# Shaping a nanobody against an anti-sigma factor antagonist

The target is an anti-sigma factor antagonist from an unclassified Prevotella, or possibly one domain of it: MDFEVYQIGEQLDSFNSQEVQDGIKAIMDKGSNVVIDMTACDYISSTGLRVLLYSKKVTAAKGLNLYLVGVRDKVKDVMEVTGFNTFFESFSTMEECMEKVKE

The starting binder is a 121-residue nanobody (VHH): QVQLVESGGGSVQAGGSLRLSCAASGVTFSNYEVGWFRQAPGKQREFVAAILPGGGYMYYADSVKGRFTITRDNAKNTMYLQMDSLKPEDTAVYYCNAERIINERSVEVYWGQGTQVTVSS

Predicted structure:
């Protein structure tokens, strides 16, 4: 099962949302499952949440999987308060994610 | 028609305080994630503080935490940023922002025109 990692920088917002969406799409277009590494991400806006939701929906339509790794601190709180965490399978570390995807 | 209008910017000495206001028309702020961003010369616009819809959760960039306080007055449809203990590094144009997810393909995004804050050492 092939996976590629897309790393989010310090923030995911309206200024980089198209670049992030396009980068994730490039992975899906290769037929690879997606791991979004959010360990460096300190801020996500509503526009950023939309990108994650869109990416989840498109991967599912292609029969691919999308996972989040390293959602933490205020980003974790925002996703929990908004209920967005319920749409994603999320892991604290890449190692935990890789163990799950072997199953 | 949606308008976000910032006010309250200006020049202060380091250690001073300013309060920014953002008055909204054409949207009801309580239905949106509302917040403040800033852009210093030669840098990209960066997050400062936000309030999630419903007003029960506020969050801040690490660089301003403990010094800045974001609040919202729903009756006036106005958001505020109280900036205390200002530093020269806080010098920037400050922008009011409102965002709301419509669905997985669509989001509403509104910006004000910005207000200048200058902090002298």
């Amino acid at each position: 099962m092939d996976f590629e990692v897309y790393q989010i920088g310090e923030q995911l917002d309206s200024f980089n949302s198209q670049e992030v969406q396009d980068g994730i799409k490039a992975i899906m277009d290769k037929g690879s499952n997606v791991v979004i590494d959010m360990t460096a991400c300190d801020y996500i806006s509503s526009t950023g949440l939309r990108v994650l939701l869109y990416s989840k929906k498109v991967t599912a339509a292609k029969g691919l999987n999308l996972y989040l790794v390293g959602v933490r601190d205020k980003v974790k709180d925002v996703m929990e308060v908004t209920g967005f965490n319920t749409f994603f399978e999320s892991f604290s570390t890449m190692e935990e994610c890789m163990e799950k995807v072997k199953e | 028609q949606v308008q976000l209008v910032e006010s309250g910017g200006g020049s202060v000495q380091a250690g001073g305080s300013l309060r920014l206001s953002c008055a909204a028309s054409g949207v009801t702020f309580s239905n949106y994630e509302v917040g403040w961003f800033r852009q210093a010369p030669g840098k990209q616009r960066e997050f400062v503080a936000a309030i999630l819809p419903g007003g029960g959760y506020m969050y801040y960039a690490d660089s301003v935490k403990g010094r800045f306080t974001i609040t919202r007055d729903n009756a006036k449809n106005t958001m505020y940023l109280q900036m205390d203990s200002l530093k020269p590094e806080d010098t920037a144009v400050y922008y009011c922002n409102a965002e709301r997810i419509i669905n997985e393909r669509s989001v509403e995004v509104y910006w004000g025109q910005g207000t200048q804050v200058t902090v002298s050492s």

The site combines loop and helical surfaces of the target. Its loops present Phe15 and the stretch from Tyr43 to Ser45. One helical segment runs from Ser46 to Val58, and a second helical patch presents Lys74, Asp77, Val78, Val81 and Phe84. The nanobody meets this surface with all three of its binding loops (CDR1, CDR2 and CDR3) and part of its framework.

All structures and binding effects described here come from prediction, not measurement. Residues are numbered sequentially along each chain, without an antibody numbering scheme. Every substitution is in the binder, and each candidate is compared with the parent sequence, the best design up to that point.

## Contacts around the target's Ser46 and Arg50

The first candidate combines L52K in CDR2 with E99D in CDR3, which is predicted to weaken affinity greatly. In the parent, Leu52 rests against the target's Val78 and Val81, while Glu99 hydrogen-bonds to Ser45, Thr47 and the backbone of Ser46 and Thr47. The candidate cannot be placed reliably on the target. Lysine brings a charge to a nonpolar patch, and aspartate may be too short to reach the hydrogen-bond donors. Either could be responsible.

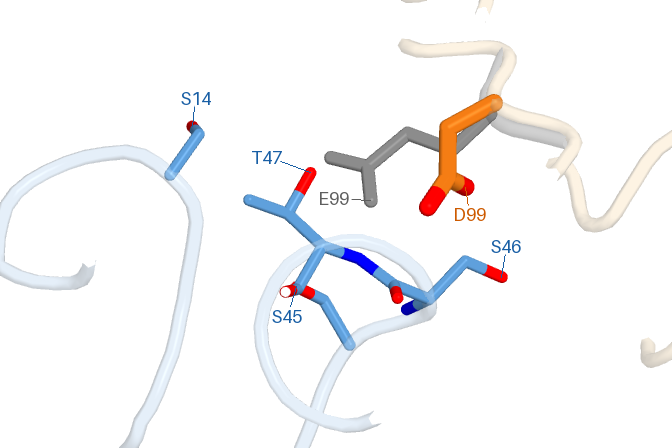
E99D laid onto the parent's pose near target Ser14, Ser45, Ser46 and Thr47, with the old side chain gray, the new one orange and target residues blue. Each close-up shows one of several predicted models, with close polar atoms joined by dashes; only those that persist from model to model count as bonds in the text.

With S106V in CDR3, the modelled interaction is severely undermined. Ser106 only grazes the target's Arg50, yet valine here leaves no trustworthy binding pose. So light a contact does not explain the loss. Valine branches close to the backbone and may restrict the shape of the loop.

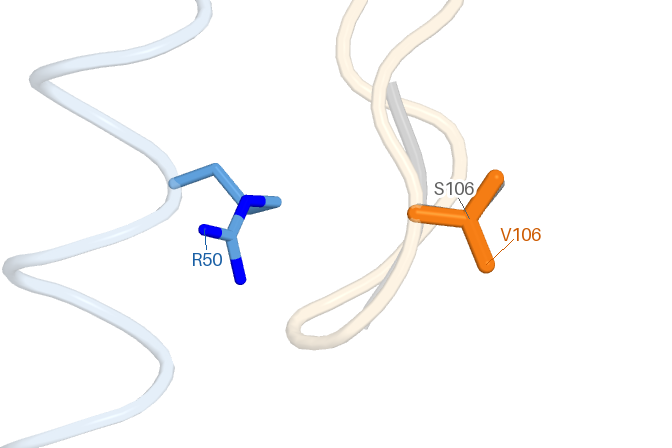
S106V beside the target's Arg50.

For Y57F in CDR2 together with E99G, the computed verdict is strongly unfavorable. Tyr57 lies against the target's Asp77 and Val81 and hydrogen-bonds to Asp77. Phenylalanine lacks the hydroxyl for that bond, and glycine removes the carboxylate with which Glu99 holds Ser45 to Thr47. Again, no reliable pose emerges. Both candidates that replace Glu99 fare badly, which suggests that it matters, although neither changes it alone.

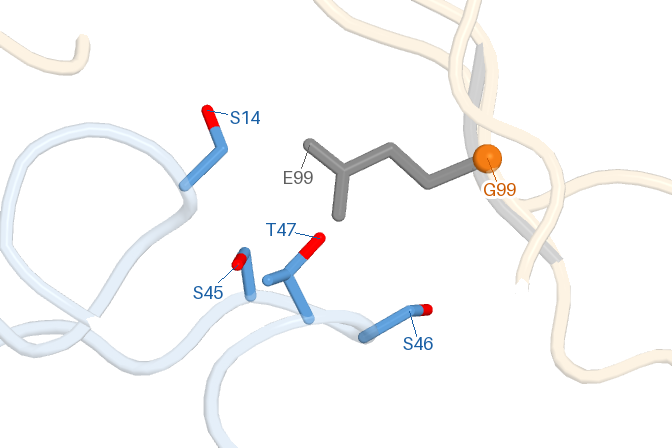
E99G laid onto the parent's pose, with target Ser14, Ser45, Ser46 and Thr47.

The predicted outcome of I101L in CDR3 is essentially no change in engagement. Ile101 nestles among the target's Ser46, Leu49, Arg50 and Phe84. Leucine retains Arg50 and Phe84, while the binder's Val107 picks up contact with Ser46. This spot appears to accept a differently shaped hydrophobic side chain, but with no advantage, so isoleucine stays.

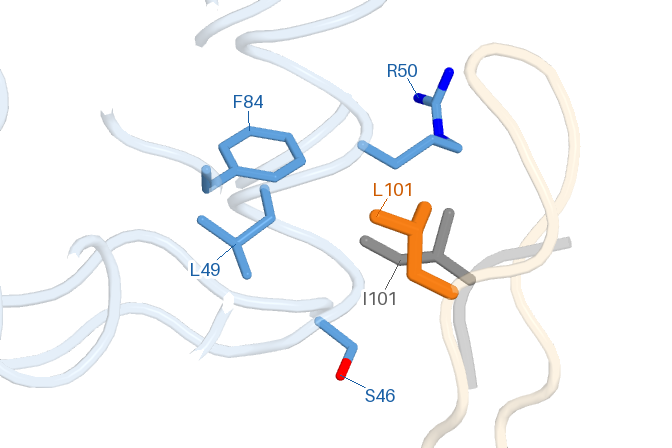
I101L among target Ser46, Leu49, Arg50 and Phe84.

V107A, also in CDR3, lowers the expected affinity. Val107 sits against the target's Thr47 and Arg50, whereas alanine hardly reaches either. The binder's Val109 gains a contact with the target's Ser14, but this apparently does not repay the lost packing.

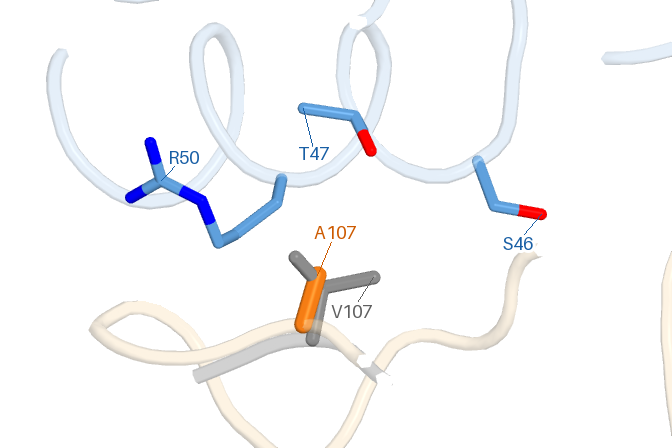
V107A near target Ser46, Thr47 and Arg50.

## The target's surface from Tyr43 to Thr47, and Lys74

Pairing E33N in CDR1 with Y59L in CDR2 undermines the predicted interaction. Glu33 hydrogen-bonds to both the side chain and backbone of the target's Ser46. The shorter, neutral asparagine only brushes Tyr43, Ser45 and Ser46. Leu59 keeps the tyrosine's contacts with target Tyr43, Lys74 and Val78. Nearby, the binder's Ile101 loses Ser46 and Leu49, while Val107 gains Ser46. The missing hydrogen bonds are the likelier cause, though the two substitutions are not separated.

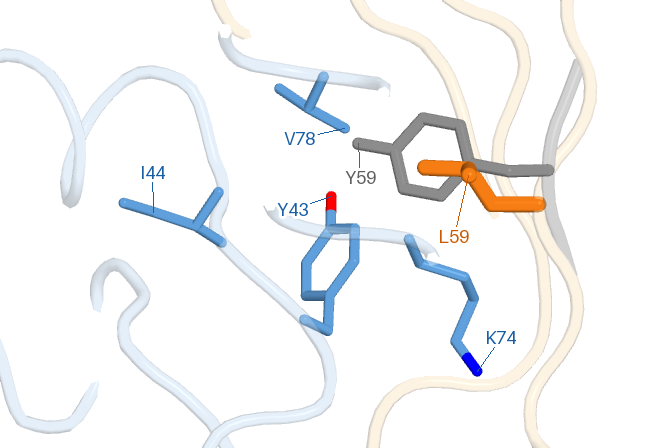
Y59L with target Tyr43, Ile44, Lys74 and Val78.

For V107Y, the modelled verdict is unfavorable. Tyrosine still contacts the target's Thr47 and Arg50, and Val109 again reaches Ser14. Farther away, the binder's Leu52 loses Val78, and its Asp62 moves away from the like-charged target Asp42. The large ring may shift the way the nanobody sits. Since alanine also does worse, position 107 seems to suit a side chain of about valine's size.

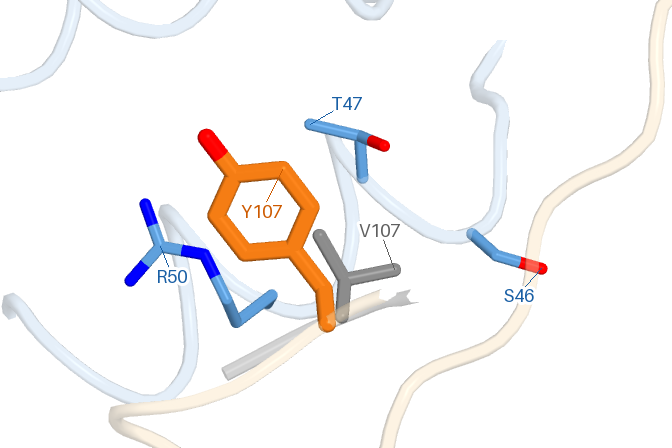
V107Y near target Ser46, Thr47 and Arg50.

Y59V with I101F yields about the same computed engagement as the parent. Val59 keeps only the target's Lys74, giving up Tyr43 and Val78. Phe101 retains Arg50 and Phe84 and exchanges Ser46 and Leu49 for Leu53. Elsewhere, the binder's Glu33 gains a hydrogen bond to Tyr43, Val107 meets Ser46, and Val109 meets Ser14. Both substitutions may be harmless, or a gain from one may offset a loss from the other.

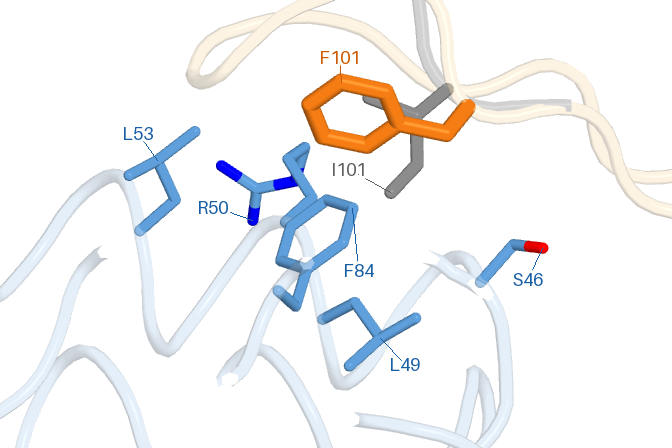
I101F among target Ser46, Leu49, Arg50, Leu53 and Phe84.

Y59N alone improves predicted affinity. Like valine, asparagine keeps Lys74 and relinquishes the target's Tyr43 and Val78. New hydrogen bonds join the binder's Glu33 to Tyr43 and the backbone of its Tyr60 to Lys74, although its Glu104 loses a salt bridge to Lys57. A small polar side chain at 59 plausibly lets its neighbors settle into better hydrogen bonding, so a residue can help while making less contact itself. Y59N is carried forward in the new parent sequence.

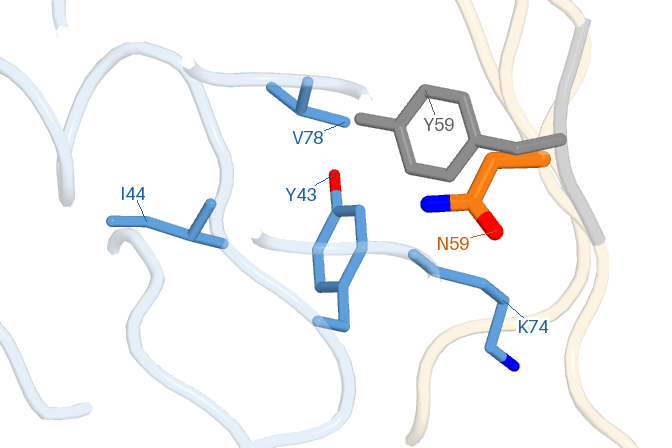
Y59N with target Tyr43, Ile44, Lys74 and Val78.

Under E33G and L52F together, the modelled interaction is greatly undermined. Glycine has no stable contact with the target, so Glu33's hydrogen bonds to Tyr43 and Ser46 disappear. Phe52 keeps Val78 but trades Val81 for Tyr43, and the binder's Ile101 loses Ser46. The result fits an anchoring role for Glu33, though the larger ring at 52 may share the blame.

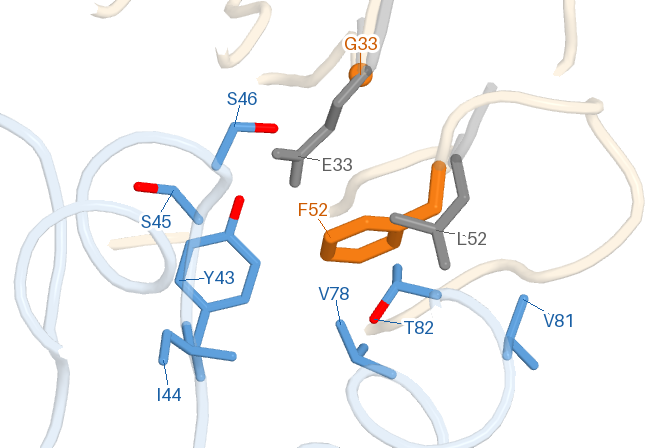
L52F and E33G with target Tyr43 to Ser46, Val78, Val81 and Thr82.

## CDR3 along the target's Arg50 helix

For E104W with R105I, the predicted verdict is favorable. Glu104 lies against the target's Leu53 and Lys57, with its salt bridge already absent in this parent. Tryptophan keeps those contacts and the backbone hydrogen bond to Arg50, and extends to Tyr54. Ile105 contacts Tyr54, as the arginine does. The binder's Asp62 also moves away from target Asp42.

Leucine, tyrosine and the hydrocarbon stem of lysine offer a largely nonpolar surface, which probably suits these hydrophobic replacements. Removing arginine also takes a positive charge from the vicinity of Lys57. The individual contributions are unknown, and both substitutions join Y59N in the parent sequence.

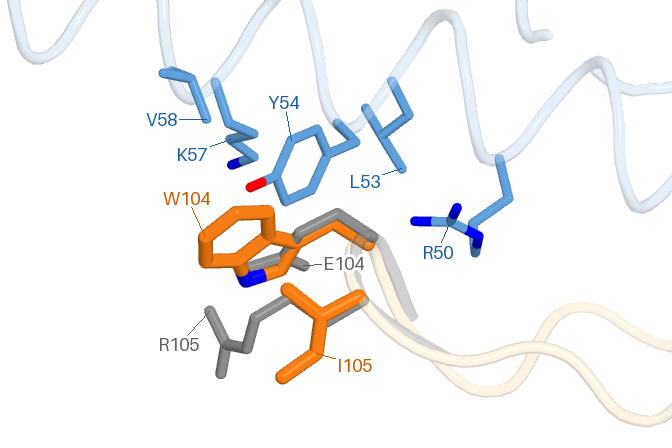
E104W and R105I against target Arg50, Leu53, Tyr54, Lys57 and Val58.

S106A brings no appreciable change in computed engagement. Alanine, like serine, only skims the target's Arg50, and the binder's Ile101 loses its contact with that residue. The serine hydroxyl appears dispensable, but removing it offers no benefit, and the parent is kept.

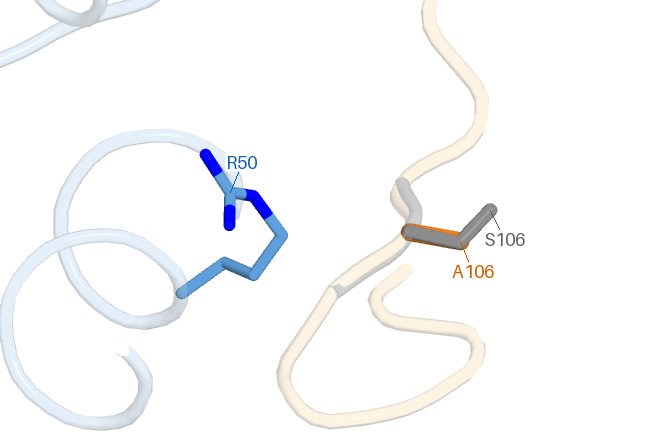
S106A beside the target's Arg50.

S106W sharply weakens predicted affinity. Despite its size, tryptophan makes no more than a glancing contact with the target's Arg50. The only other difference is a new backbone hydrogen bond from the binder's Phe47 to target Gln11. These contacts do not account for the loss, which may instead reflect difficulty fitting the ring into the loop.

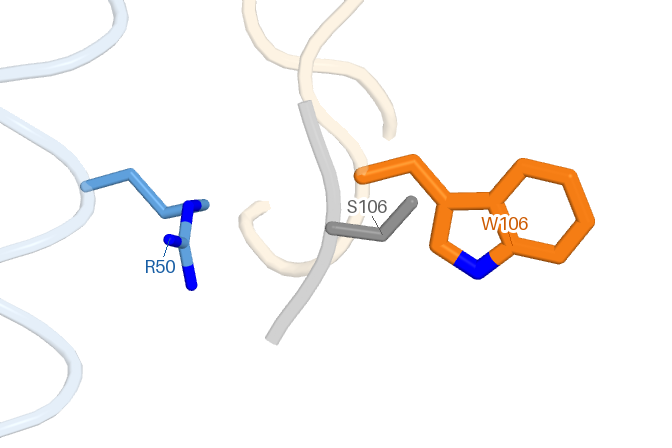
S106W beside the target's Arg50.

With S106E, the modelled interaction is largely undisturbed. Glutamate could in principle pair with the target's Arg50, but it stays at the fringe and forms no salt bridge, so serine remains. Position 106 thus accepts serine, alanine and glutamate, while valine (in an earlier parent) and tryptophan do poorly. Branching or bulk near the backbone may matter more here than charge.

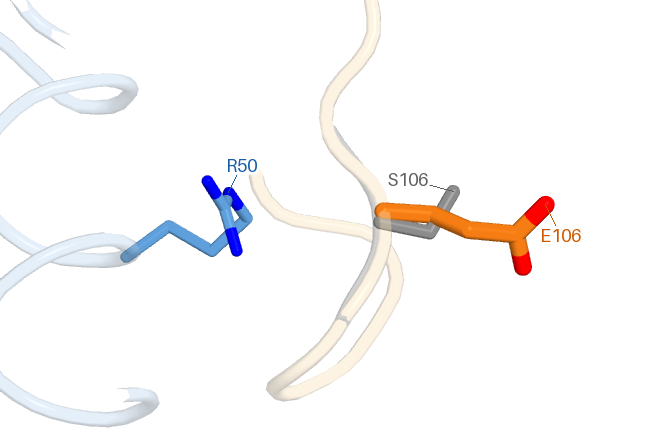
S106E beside the target's Arg50.

For R100L with I101Q, the computed verdict is strongly unfavorable. Position 100 has only marginal contact with the target's Ser46, whether arginine or leucine. Gln101 keeps Arg50 and Phe84 but loses Ser46 and Leu49. It hydrogen-bonds to the backbone of Arg50, while the binder's Trp104 loses its own backbone bond to that residue. The binder's Phe47 gains a backbone bond to Gln11. A polar amide may be a poor match for a spot that tolerates leucine, but Arg100 could also be supporting the loop.

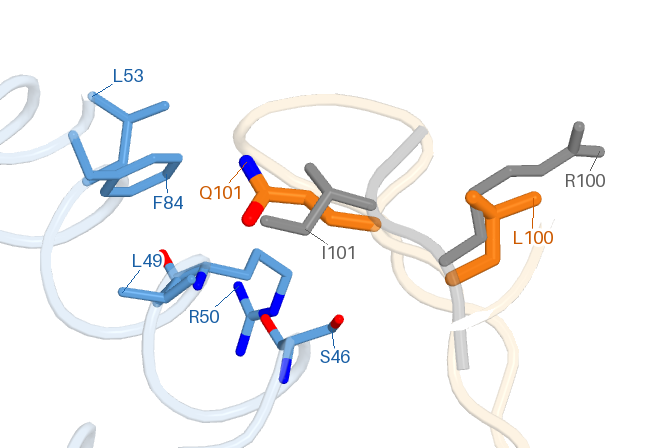
I101Q and R100L with target Ser46, Leu49, Arg50, Leu53 and Phe84.

## CDR1 and CDR2 facing the target's Tyr43

E33Y with N59K produces a large predicted loss of engagement. In the parent, Glu33 hydrogen-bonds to the target's Tyr43 and Ser46, and Asn59 rests against Lys74. The candidate has no dependable pose, so its contacts cannot be read. Tyrosine replaces a carboxylate with a bulky ring, and lysine would bring a positive charge close to Lys74. Either could disrupt the fit.

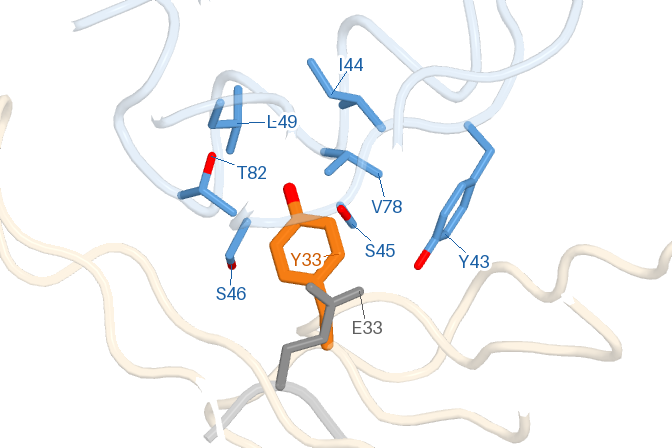
E33Y with target Tyr43 to Ser46, Leu49, Val78 and Thr82.

## The assembled interface

The best design carries Y59N, E104W and R105I. It is predicted to bind far better than the starting nanobody, and its interface is modelled with confidence.

Its sequence is: QVQLVESGGGSVQAGGSLRLSCAASGVTFSNYEVGWFRQAPGKQREFVAAILPGGGYMNYADSVKGRFTITRDNAKNTMYLQMDSLKPEDTAVYYCNAERIINWISVEVYWGQGTQVTVSS

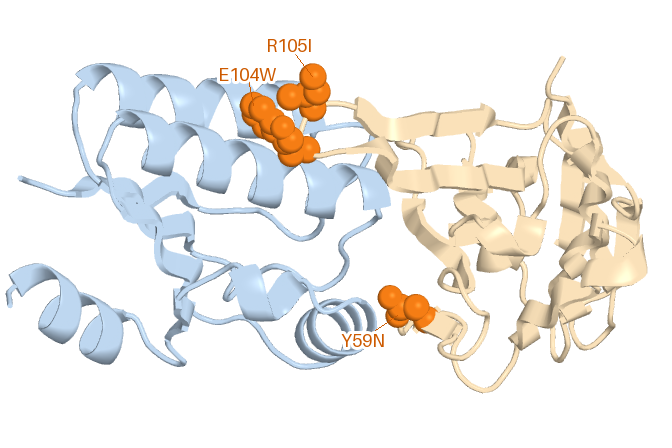
The final complex, with the target pale blue, the binder pale orange and the side chains that differ from the start as orange spheres.

## What this target wants from a binder

The predictions favor a polar center, with the binder's Glu33 hydrogen-bonding to target Tyr43 and Ser46, and Glu99 to Ser45 and Thr47. Every candidate that replaces either glutamate does worse, although always alongside another substitution.

Around that center, they favor hydrophobic packing. Binder position 101 suits isoleucine or leucine against Arg50 and Phe84, and 107 suits valine against Thr47 and Arg50. Trp104 and Ile105 together cover Leu53, Tyr54 and Lys57. The framework residues Phe37, Arg45, Phe47 and Trp111, none of them varied, cover the target's Phe15 and Tyr43.

On the other helical patch, the favored design keeps Leu52 and Tyr57 against the target's Val78 and Val81, with Tyr57 hydrogen-bonded to Asp77. A small, polar Asn59 sits beside target Lys74, which also engages the binder's Tyr60 backbone and Asp62.

The predictions argue against alanine or tyrosine at 107, and against valine or tryptophan at 106, even though that position scarcely meets the target. On the weaker evidence of paired substitutions, they also discourage lysine at 52 or 59, phenylalanine at 52 or 57, leucine at 100 and glutamine at 101.